# Reading a helical face: a nanobody against an EspC-family protein

On the face of this target where the binder sits, one helix carries a glycine: a spot with no side chain at all, flanked by small residues and open to whatever a partner lays across it. Around it lie greasy patches, a lysine, and a run of acidic residues on a second helix. The target is the excreted virulence factor EspC, type VII ESX diderm, from Pseudonocardiaceae. The binder is a nanobody, and residues in both chains are numbered sequentially from the first one shown.

Target sequence: MGEHGEEFGADLYKLLVVAKDNLPSVAAEYREAASKLGAVLSNLDGVLRRPDLFGGGSLGPVHAAWVALHADAAKFLSDTESSLTDTGEALAQAVNQYAETDHAAKVELDRLRQTVGEPVPDQR

Starting binder sequence: DVQLVESGGGSVQAGGSLRLSCAASGKLSRRYSAGWFRQAPGKEREGVAAGQGGSGITYYADSVKGRFTVSLDNAENTVYLQMNSLKPEDTALYYCAASDDGGFYGIIELLYDYWGQGTQVTVSS

A model of the two together, with the target as the first chain:
């Protein structure tokens, strides 16, 4: 009884670390990349639209291709960030649901949360 | 189909503040992009500020950085633009725009699918 619940509770704690620390930490890297890409693209778009650089107010196929290529990259970065964040949220919900169905596992999970710590992403 | 309606425009003296709101009538994803654009008389429309729902990513044009703040309220399906330290050069028709395909697009006008009709901001000397 105690050994089985302790092992399952420890497994739940390990999954909670993935859900609340590992996945959000990687998602934050994709979020930073998406932010940087959006900033670069916004600055370059302003430059590429200037009349002196491209012969006056006509936007050519180069600008359209440039926008389309970079929109794909921006979408990929944001979709990846969103997927990692949503997966972490779903995994944390699953951990909590399993803990509610096994009292010994819940006790051990809560003990580890208190003694080892609440999993959180690296703040640095 | 998403419809955007801006509000909060008006007249204010230089140095004053205004808060624009943009309410969306359709459902937007938690990762939608929203942007604010403006068009002064006789000028091309220009990007002002952008944000992405859920992620907290923002971008600001240099001319407004430090004075304007964009925020997105996913629960209310509303985008805000807080404009502080307003200058006569900020006088324009302000548009809200959104893109619901999940990318963060900064102030790249071509990537926004939904547009409001605009709200006038007038800043007097």
């Amino acid at each position: 009884m105690g050994e089985h619940g302790e092992e399952f509770g420890a497994d739940l704690y390990k999954l909670l670390v993935v859900a609340k620390d590992n996945l959000p930490s990687v998602a934050a890297e994709y979020r930073e990349a998406a932010s940087k890409l959006g900033a670069v693209l916004s600055n370059l778009d302003g430059v590429l639209r200037r009349p002196d650089l491209f012969g006056g107010g006509s936007l050519g196929p180069v600008h359209a291709a440039w926008v389309a290529l970079h929109a794909d990259a921006a979408k990929f970065l944001s979709d990846t960030e969103s997927s990692l964040t949503d997966t972490g949220e779903a995994l944390a919900q699953a951990v909590n649901q399993y803990a509610e169905t096994d009292h010994a596992a819940k006790v051990e999970l809560d003990r580890l949360r208190q003694t080892v710590g609440e999993p959180v992403p690296d703040q640095r | 189909d998403v419809q955007l309606v801006e509000s909060g425009g008006g007249s204010v003296q230089a140095g004053g503040s205004l808060r624009l709101s943009c309410a969306a009538s359709g459902k937007l994803s938690r990762r939608y992009s929203a942007g604010w654009f403006r068009q002064a008389p006789g000028k091309e429309r220009e990007g002002v500020a952008a944000g992405q729902g859920g992620s907290g990513i923002t971008y600001y044009a240099d001319s407004v950085k430090g004075r304007f703040t964009v925020s997105l309220d996913n629960a209310e399906n509303t985008v805000y633009l807080q404009m502080n330290s307003l200058k006569p050069e900020d006088t324009a028709l302000y548009y809200c725009a959104a893109s619901d395909d999940g990318g963060f697009y900064g102030i790249i006008e071509l990537l926004y699918d939904y547009w409001g009709q605009g709200t006038q901001v007038t800043v007097s000397s």

The glycine is the target's Gly38, and the binder's Phe104 rests on it. Nearby, Tyr105 packs on the target's Ala71 and Ala74, while Arg30 and Arg31 pair with its Glu89 and Glu81. Each substitution is judged by how favorably a structure prediction model rates the resulting interface, so structures and outcomes alike are computed, not measured. A change predicted to improve binding is carried forward into the running best; any other is set aside.

## The CDR2 contact and the far end of CDR3

Imagine a version of this binder that differs from the running best, here the starting design, only by I57P. How would its affinity for the target compare? Ile57 sits in CDR2 and packs on the target's Arg31, Ala34 and Ser35.

The predicted affinity is far lower, and the running best stays as it is. The model no longer settles on a placement for the binder, so there are no new contacts to read. Proline is nonpolar too, but it is rigid and shaped differently from isoleucine, which probably costs the loop its fit.

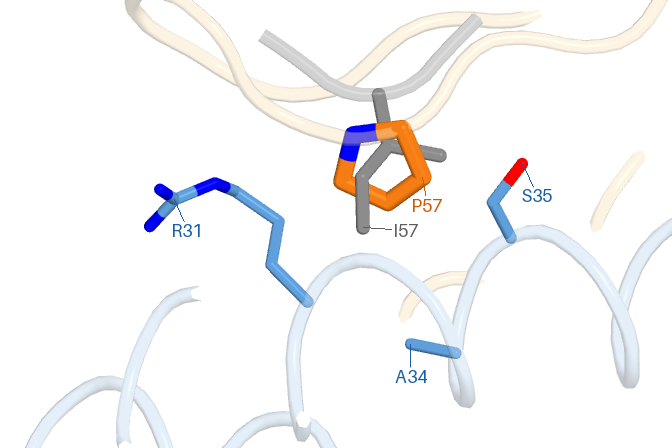
I57P, with the old side chain in gray, the new one in orange and the target's Arg31, Ala34 and Ser35 in blue. In every panel, a dashed line is a polar contact in that particular model; the text counts only contacts that most of the models share.

Could L110K boost the binder's hold on the target? Leu110, late in CDR3, packs on the target's Val67.

Probably not: predicted binding stays about level, and the substitution is not kept. Lys110 has only a faint contact with the target's Ala64. The leucine's packing seems to have been worth little, perhaps because a long, charged lysine can stay in water at the rim of an interface.

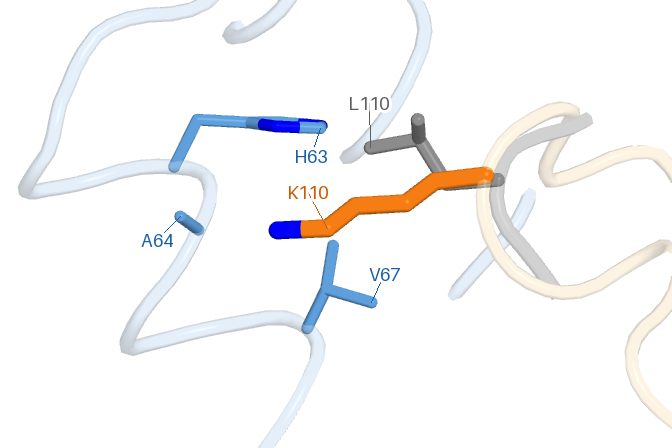
L110K, beside the target's His63, Ala64 and Val67.

Would the I57Q variant bind the target less well than the running best? This round returns to Ile57 and its packing on the target's Arg31, Ala34 and Ser35, now offering a polar side chain of moderate length.

Yes, far less well by prediction, and the running best is unchanged. Again the model finds no pose it trusts. Glutamine has length but is polar, and it likely makes a poor substitute for a branched, greasy side chain. Taken with the proline result, this suggests that position 57 depends on isoleucine's particular mix of shape and oiliness.

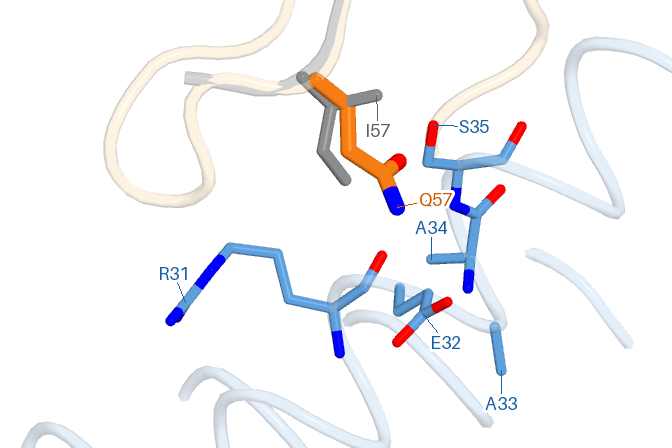
I57Q, laid onto the earlier design's pose, with the target's Arg31, Glu32, Ala33, Ala34 and Ser35.

## The middle and the start of CDR3

Can the I107Y variant out-bind the running best? Ile107 lies in the middle of CDR3. Its backbone hydrogen-bonds to the target's Ser42, and its side chain packs on the same residue.

No, it falls far short in the prediction, and it is dropped. No reliable pose emerges. Since a backbone hydrogen bond does not in itself require any particular side chain, the likelier problem is tyrosine's bulk.

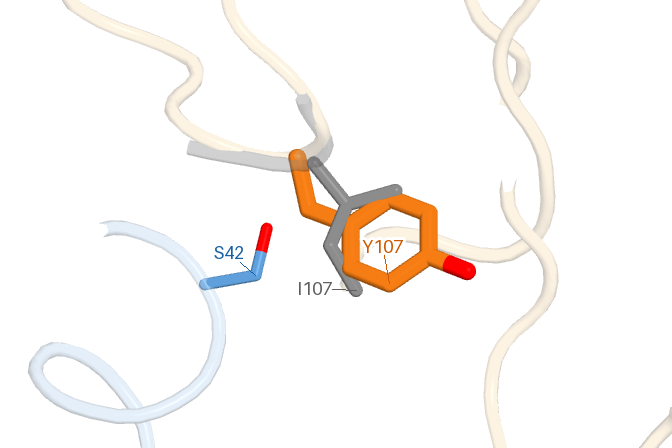
I107Y, next to the target's Ser42.

Is binding impaired by I107A? The same residue is now cut down instead of built up, which puts the side-chain packing on the target's Ser42 at stake.

Not at all; predicted binding improves, and I107A enters the running best. Ala107 gives up the packing but keeps the backbone hydrogen bond to Ser42. Elsewhere, the binder's Arg31 gains a salt bridge with the target's Asp86 and Tyr105 gains packing on Lys75, while Gln52 loses its hydrogen bond to Ser78. A small residue probably lets the loop sit more comfortably here, in keeping with the tyrosine result.

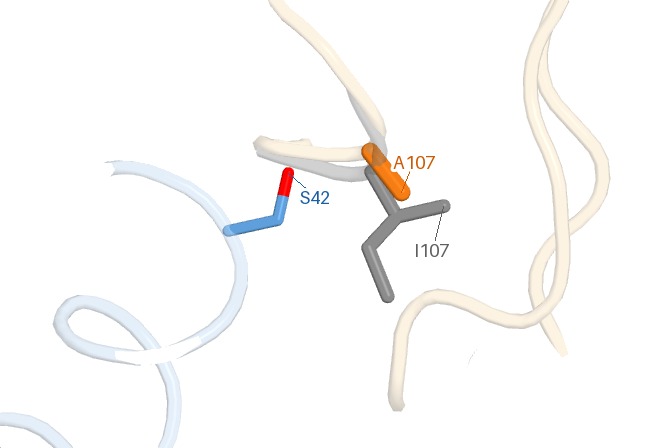
I107A, next to the target's Ser42.

What happens to affinity for the target when D101Y is introduced into the binder? Asp101 stands near the start of CDR3, where its backbone hydrogen-bonds to the target's Lys75.

Predicted affinity falls steeply, and the running best holds. The model cannot place this variant with confidence. Tyrosine removes a negative charge near a lysine and also adds an aromatic ring. This round alone cannot say which matters more, though bulk is a reasonable suspect.

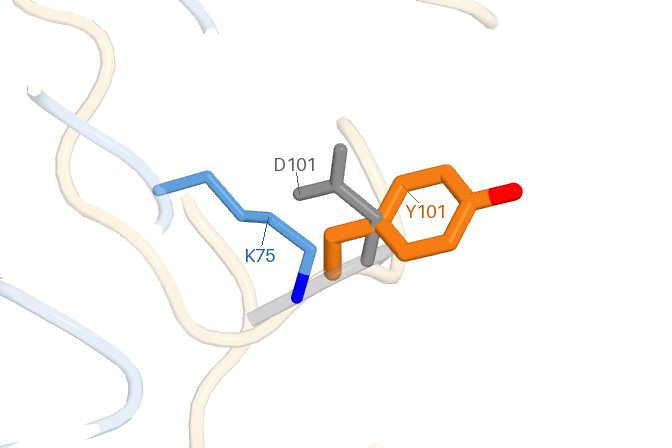
D101Y, laid onto the earlier design's pose, with the target's Lys75.

## The glycines and the tyrosine of the CDR3 tip

Picture the running best with one difference, G102T. How would its affinity compare? Gly102 follows Asp101 in CDR3 and only grazes the target's Ser78 and Asp79.

Affinity is predicted to be roughly unchanged, so the substitution is not carried forward. Thr102 does pack on Ser78 and Asp79. Around it, Asp101 trades its backbone hydrogen bond to Lys75 for a salt bridge with the same residue, and Gln52 regains its hydrogen bond to Ser78. Against that, Arg31 loses Asp86 and Phe104 loses its backbone hydrogen bond to Ser78. The gains and losses plausibly cancel.

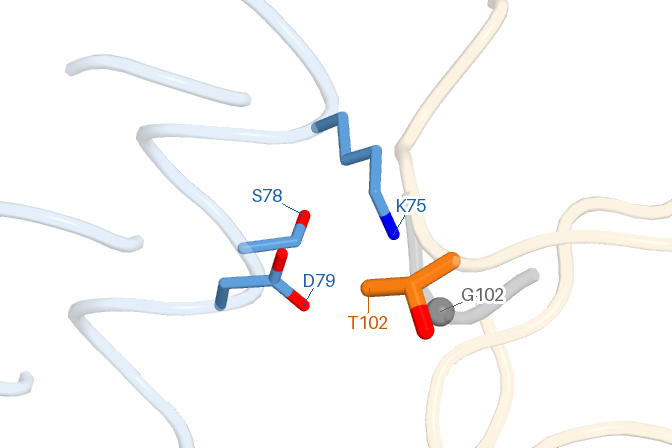
G102T, with the target's Lys75, Ser78 and Asp79.

Could G106R strengthen binding? Gly106 sits at the tip of CDR3, just brushing the target's Gly38 and Ser42.

No, it is predicted to weaken binding severely, and the running best stays put. No dependable pose survives. Where a glycine lies this close to the target, a long, charged side chain probably has nowhere to go.

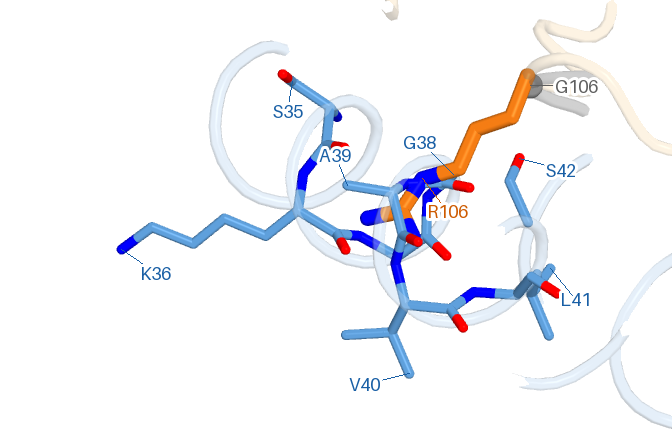
G106R, laid onto the earlier design's pose, with the target's helix from Ser35 to Ser42.

Would the Y105R variant bind less well than the running best? Tyr105 packs on the target's Ala71, Ala74 and Lys75.

Yes, less well by prediction, though this is a plain loss and not a collapse; the substitution is rejected. Arg105 finds no steady partner on the target. The binder's Arg31 also loses its bridge to Asp86, Asp101 and Phe104 lose their backbone hydrogen bonds, and Asp101 ends up near the like-charged Asp79, with only Gln52's hydrogen bond to Ser78 gained. Arginine lacks the aromatic ring that suits two alanines, and its positive charge is an awkward neighbor for Lys75.

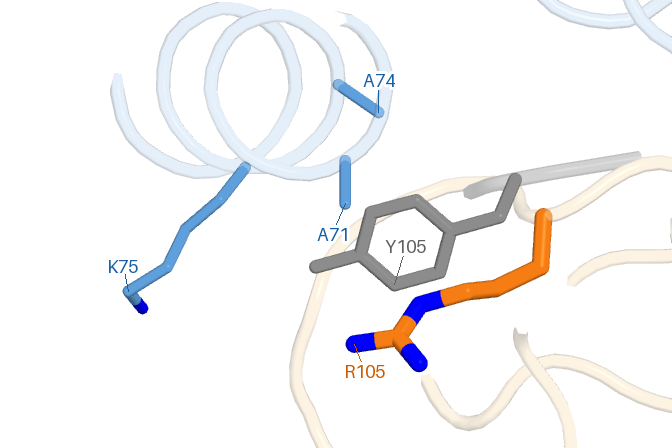
Y105R, with the target's Ala71, Ala74 and Lys75.

## The greasy pocket, and the tip again

Can the I108M variant out-bind the running best? Ile108 packs on the target's Leu41, Asp45 and Val67.

Yes, it is predicted to, and I108M joins I107A in the running best. Met108 touches the same three residues. Tyr105 and Leu111 both gain packing on Leu41, while Tyr59 loses a hydrogen bond to Asn43, Tyr105 loses Lys75 and Leu110 loses Val67. Methionine is as greasy as isoleucine but more flexible, which may help it fit between Leu41 and Val67.

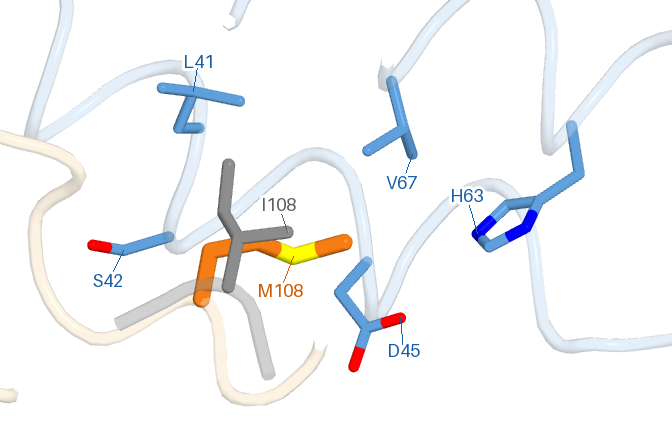
I108M, with the target's Leu41, Ser42, Asp45, His63 and Val67.

Is binding impaired by D101K? Asp101 still offers its backbone hydrogen bond to the target's Lys75, and the substitution would set one lysine beside another.

No, predicted binding is preserved, but without a gain the running best does not change. Lys101 barely reaches Lys75, Gln52 picks up its hydrogen bond to Ser78, and Tyr105 lets go of Leu41. The like charges apparently do little harm, perhaps because a flexible lysine can point away into water. That makes the loss of aspartate's charge a weaker explanation for the tyrosine's failure here, and the ring's bulk a stronger one.

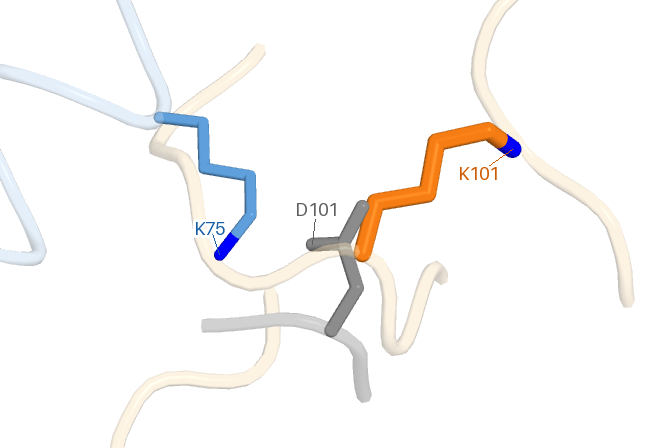
D101K, with the target's Lys75.

What happens to affinity when F104L, Y105V and G106H are introduced together? Phe104 packs on the target's Gly38 and hydrogen-bonds through its backbone to Ser78; Tyr105 packs on Leu41, Ala71 and Ala74; Gly106 skims Gly38 and Ser42.

Predicted affinity drops sharply, and all three are discarded. The model has no convincing pose to offer. Two aromatic rings shrink while a glycine gains a bulky side chain, and either kind of change could do damage. Because they arrive together, the blame cannot be divided.

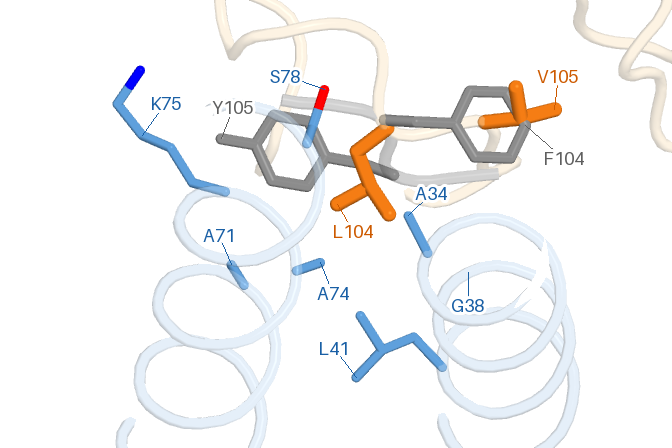
F104L and Y105V, with the target's Ala34, Gly38, Leu41, Ala71, Ala74, Lys75 and Ser78.

## Contacts spread across the three loops

Take the running best and change it only by R31S, Y59R and L111A. How would its affinity compare? Arg31 in CDR1 makes a salt bridge with the target's Glu81 and packs on Ser82; Tyr59 in CDR2 packs on Ala39 and Ser42; Leu111 in CDR3 packs on Leu41, Val67 and Ala71.

Much lower affinity is predicted, and none of the three is kept. The binder loses any trustworthy placement. The set removes a charge partner for Glu81, an aromatic ring and a greasy side chain in one stroke, so the round shows only that the combination is poorly tolerated.

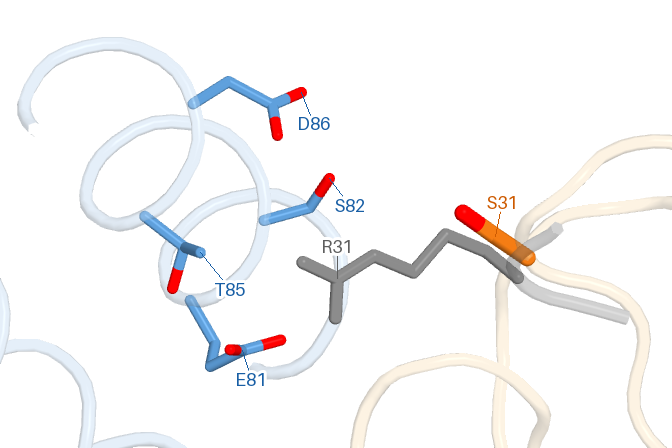
R31S, laid onto the earlier design's pose, with the target's Glu81, Ser82, Thr85 and Asp86.

Could Y59E, on its own, improve binding? Tyr59 still packs on the target's Ala39 and Ser42.

No, predicted binding is badly reduced, and the running best stands. Once more no confident placement appears. Glutamate is shorter, charged and without a ring, so it likely cannot cover this small, mostly uncharged patch. Tyr59 therefore matters by itself, which makes Y59R a plausible contributor to the previous failure, though not a proven one.

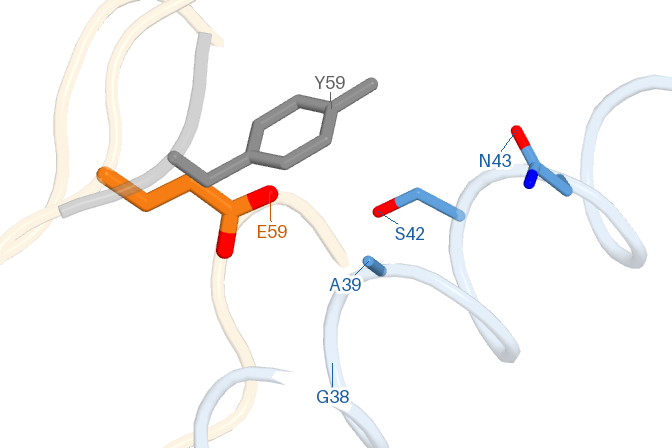
Y59E, with the target's Gly38, Ala39, Ser42 and Asn43.

## Over the bare glycine and beside it

Would the F104W variant bind the target less well than the running best? Phe104 packs on the target's Gly38 and hydrogen-bonds through its backbone to Ser78.

No, about as well by prediction; it ties, so it is not adopted. Trp104 keeps the backbone hydrogen bond but not the packing on Gly38. Asp101 gains packing on Lys75, and Leu111 loses Leu41. One large aromatic ring seems able to stand in for another here.

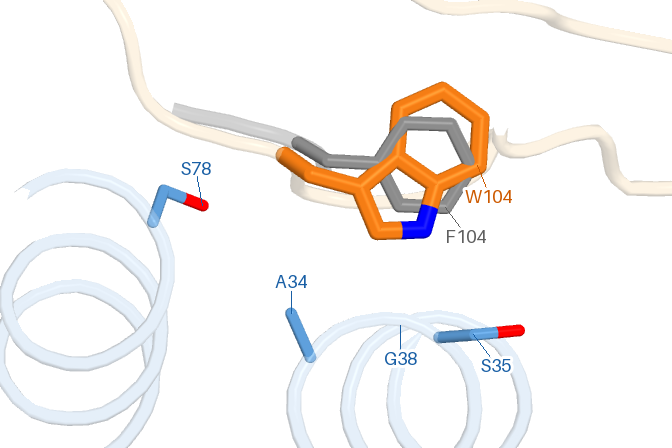
F104W, with the target's Ala34, Ser35, Gly38 and Ser78.

Can the A107Q variant out-bind the running best? Ala107, carried forward earlier, holds the target's Ser42 through its backbone.

No, it falls far short in the prediction and is turned down. No pose can be relied on. Glutamine is polar where tyrosine is aromatic, yet both fail at this position, and what they share is size. The space beside Ser42 seems to be tight.

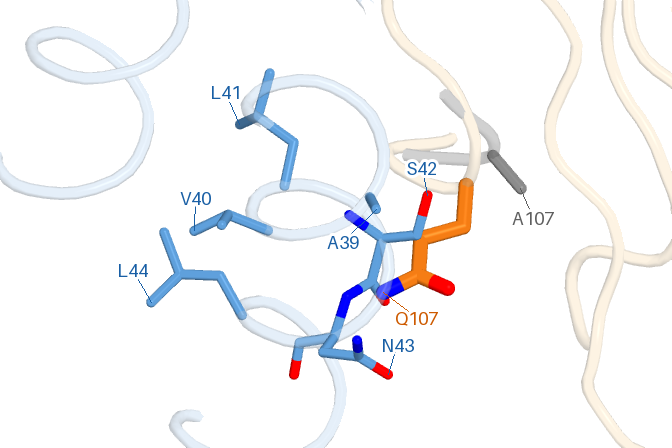
A107Q, laid onto the earlier design's pose, with the target's helix from Ala39 to Leu44.

Is binding impaired by G53A, F104W and L111K made together? Gly53 in CDR2 has no steady contact with the target; Phe104 has its packing on Gly38 and its backbone bond to Ser78; Leu111 packs on Leu41, Val67 and Ala71.

No, it is predicted to be enhanced, and all three enter the running best. Ala53 still touches nothing steadily, Trp104 keeps the bond to Ser78, Lys111 barely meets Ala71, and Asp101 packs on Lys75. F104W alone was neutral, so the gain probably needs G53A, L111K or some cooperation among the three. The contacts, which shrink overall at these positions, do not explain it.

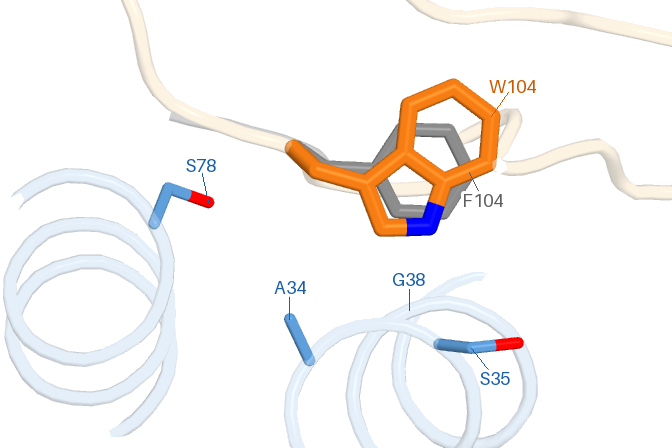
F104W, from the set with G53A and L111K, with the target's Ala34, Ser35, Gly38 and Ser78.

What happens to affinity when G106Q is introduced? Gly106 still lies lightly against the target's Gly38 and Ser42.

Predicted affinity falls heavily, and the running best is retained. The model again fails to commit to a pose. Glutamine carries no charge, so the arginine's failure here need not have been about charge; any sizeable side chain may be too much.

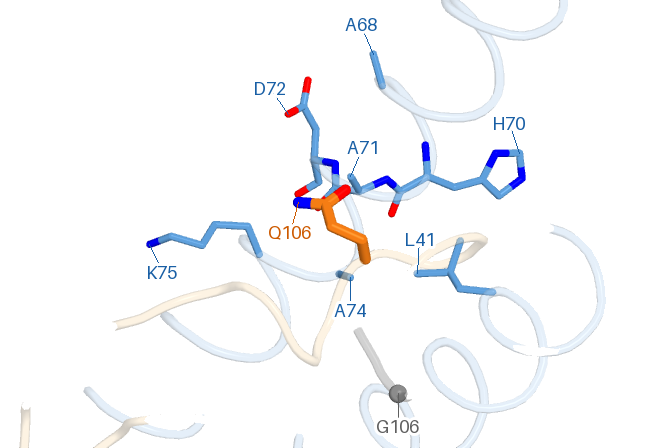
G106Q, laid onto the earlier design's pose, with the target's Leu41, Ala68, His70, Ala71, Asp72, Ala74 and Lys75.

## The whole interface, and what it asks for

The overall best is the design carrying G53A, F104W, I107A, I108M and L111K, with a predicted affinity far above that of the starting binder.

Final binder sequence: DVQLVESGGGSVQAGGSLRLSCAASGKLSRRYSAGWFRQAPGKEREGVAAGQAGSGITYYADSVKGRFTVSLDNAENTVYLQMNSLKPEDTALYYCAASDDGGWYGAMELKYDYWGQGTQVTVSS

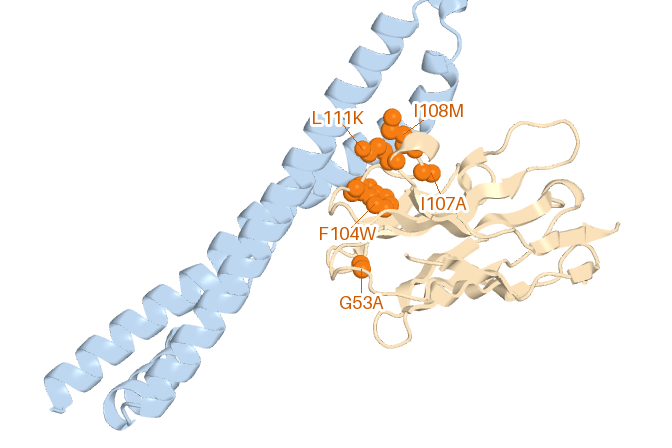
The whole final complex, with the target in pale blue, the binder in pale orange and the side chains that differ from the start as orange spheres.

What does this target want from a binder? The predictions favor close, shape-matched contact with the helix around Gly38. Position 57 should stay isoleucine, against Arg31 and Ser35, since neither proline nor glutamine replaces it. Position 59 wants its tyrosine over Ala39 and Ser42; glutamate fails there outright.

In CDR3, smallness counts as much as grip. Position 107 favors alanine, whose backbone still holds Ser42, and larger side chains should be avoided. Position 106 is best left as glycine: arginine and glutamine each fail alone, and histidine fails in company. Position 108 wants a flexible, greasy side chain such as methionine among Leu41, Asp45 and Val67. Position 105 favors tyrosine on Ala71 and Ala74, with arginine a clear step down. Position 104 accepts phenylalanine or tryptophan; smaller replacements remain untested on their own.

Other positions are more forgiving. Position 101 tolerates aspartate or lysine near Lys75 but not tyrosine, and threonine at 102 or lysine at 110 changes little. Lysine at 111 belongs to a favorable set, yet its own share is unknown, as is that of alanine at 53. Finally, Arg30 and Arg31 face the target's acidic Glu81, Asp86 and Glu89. Keeping positive charge there is sensible chemistry, though the one round that removed Arg31 changed two other residues as well.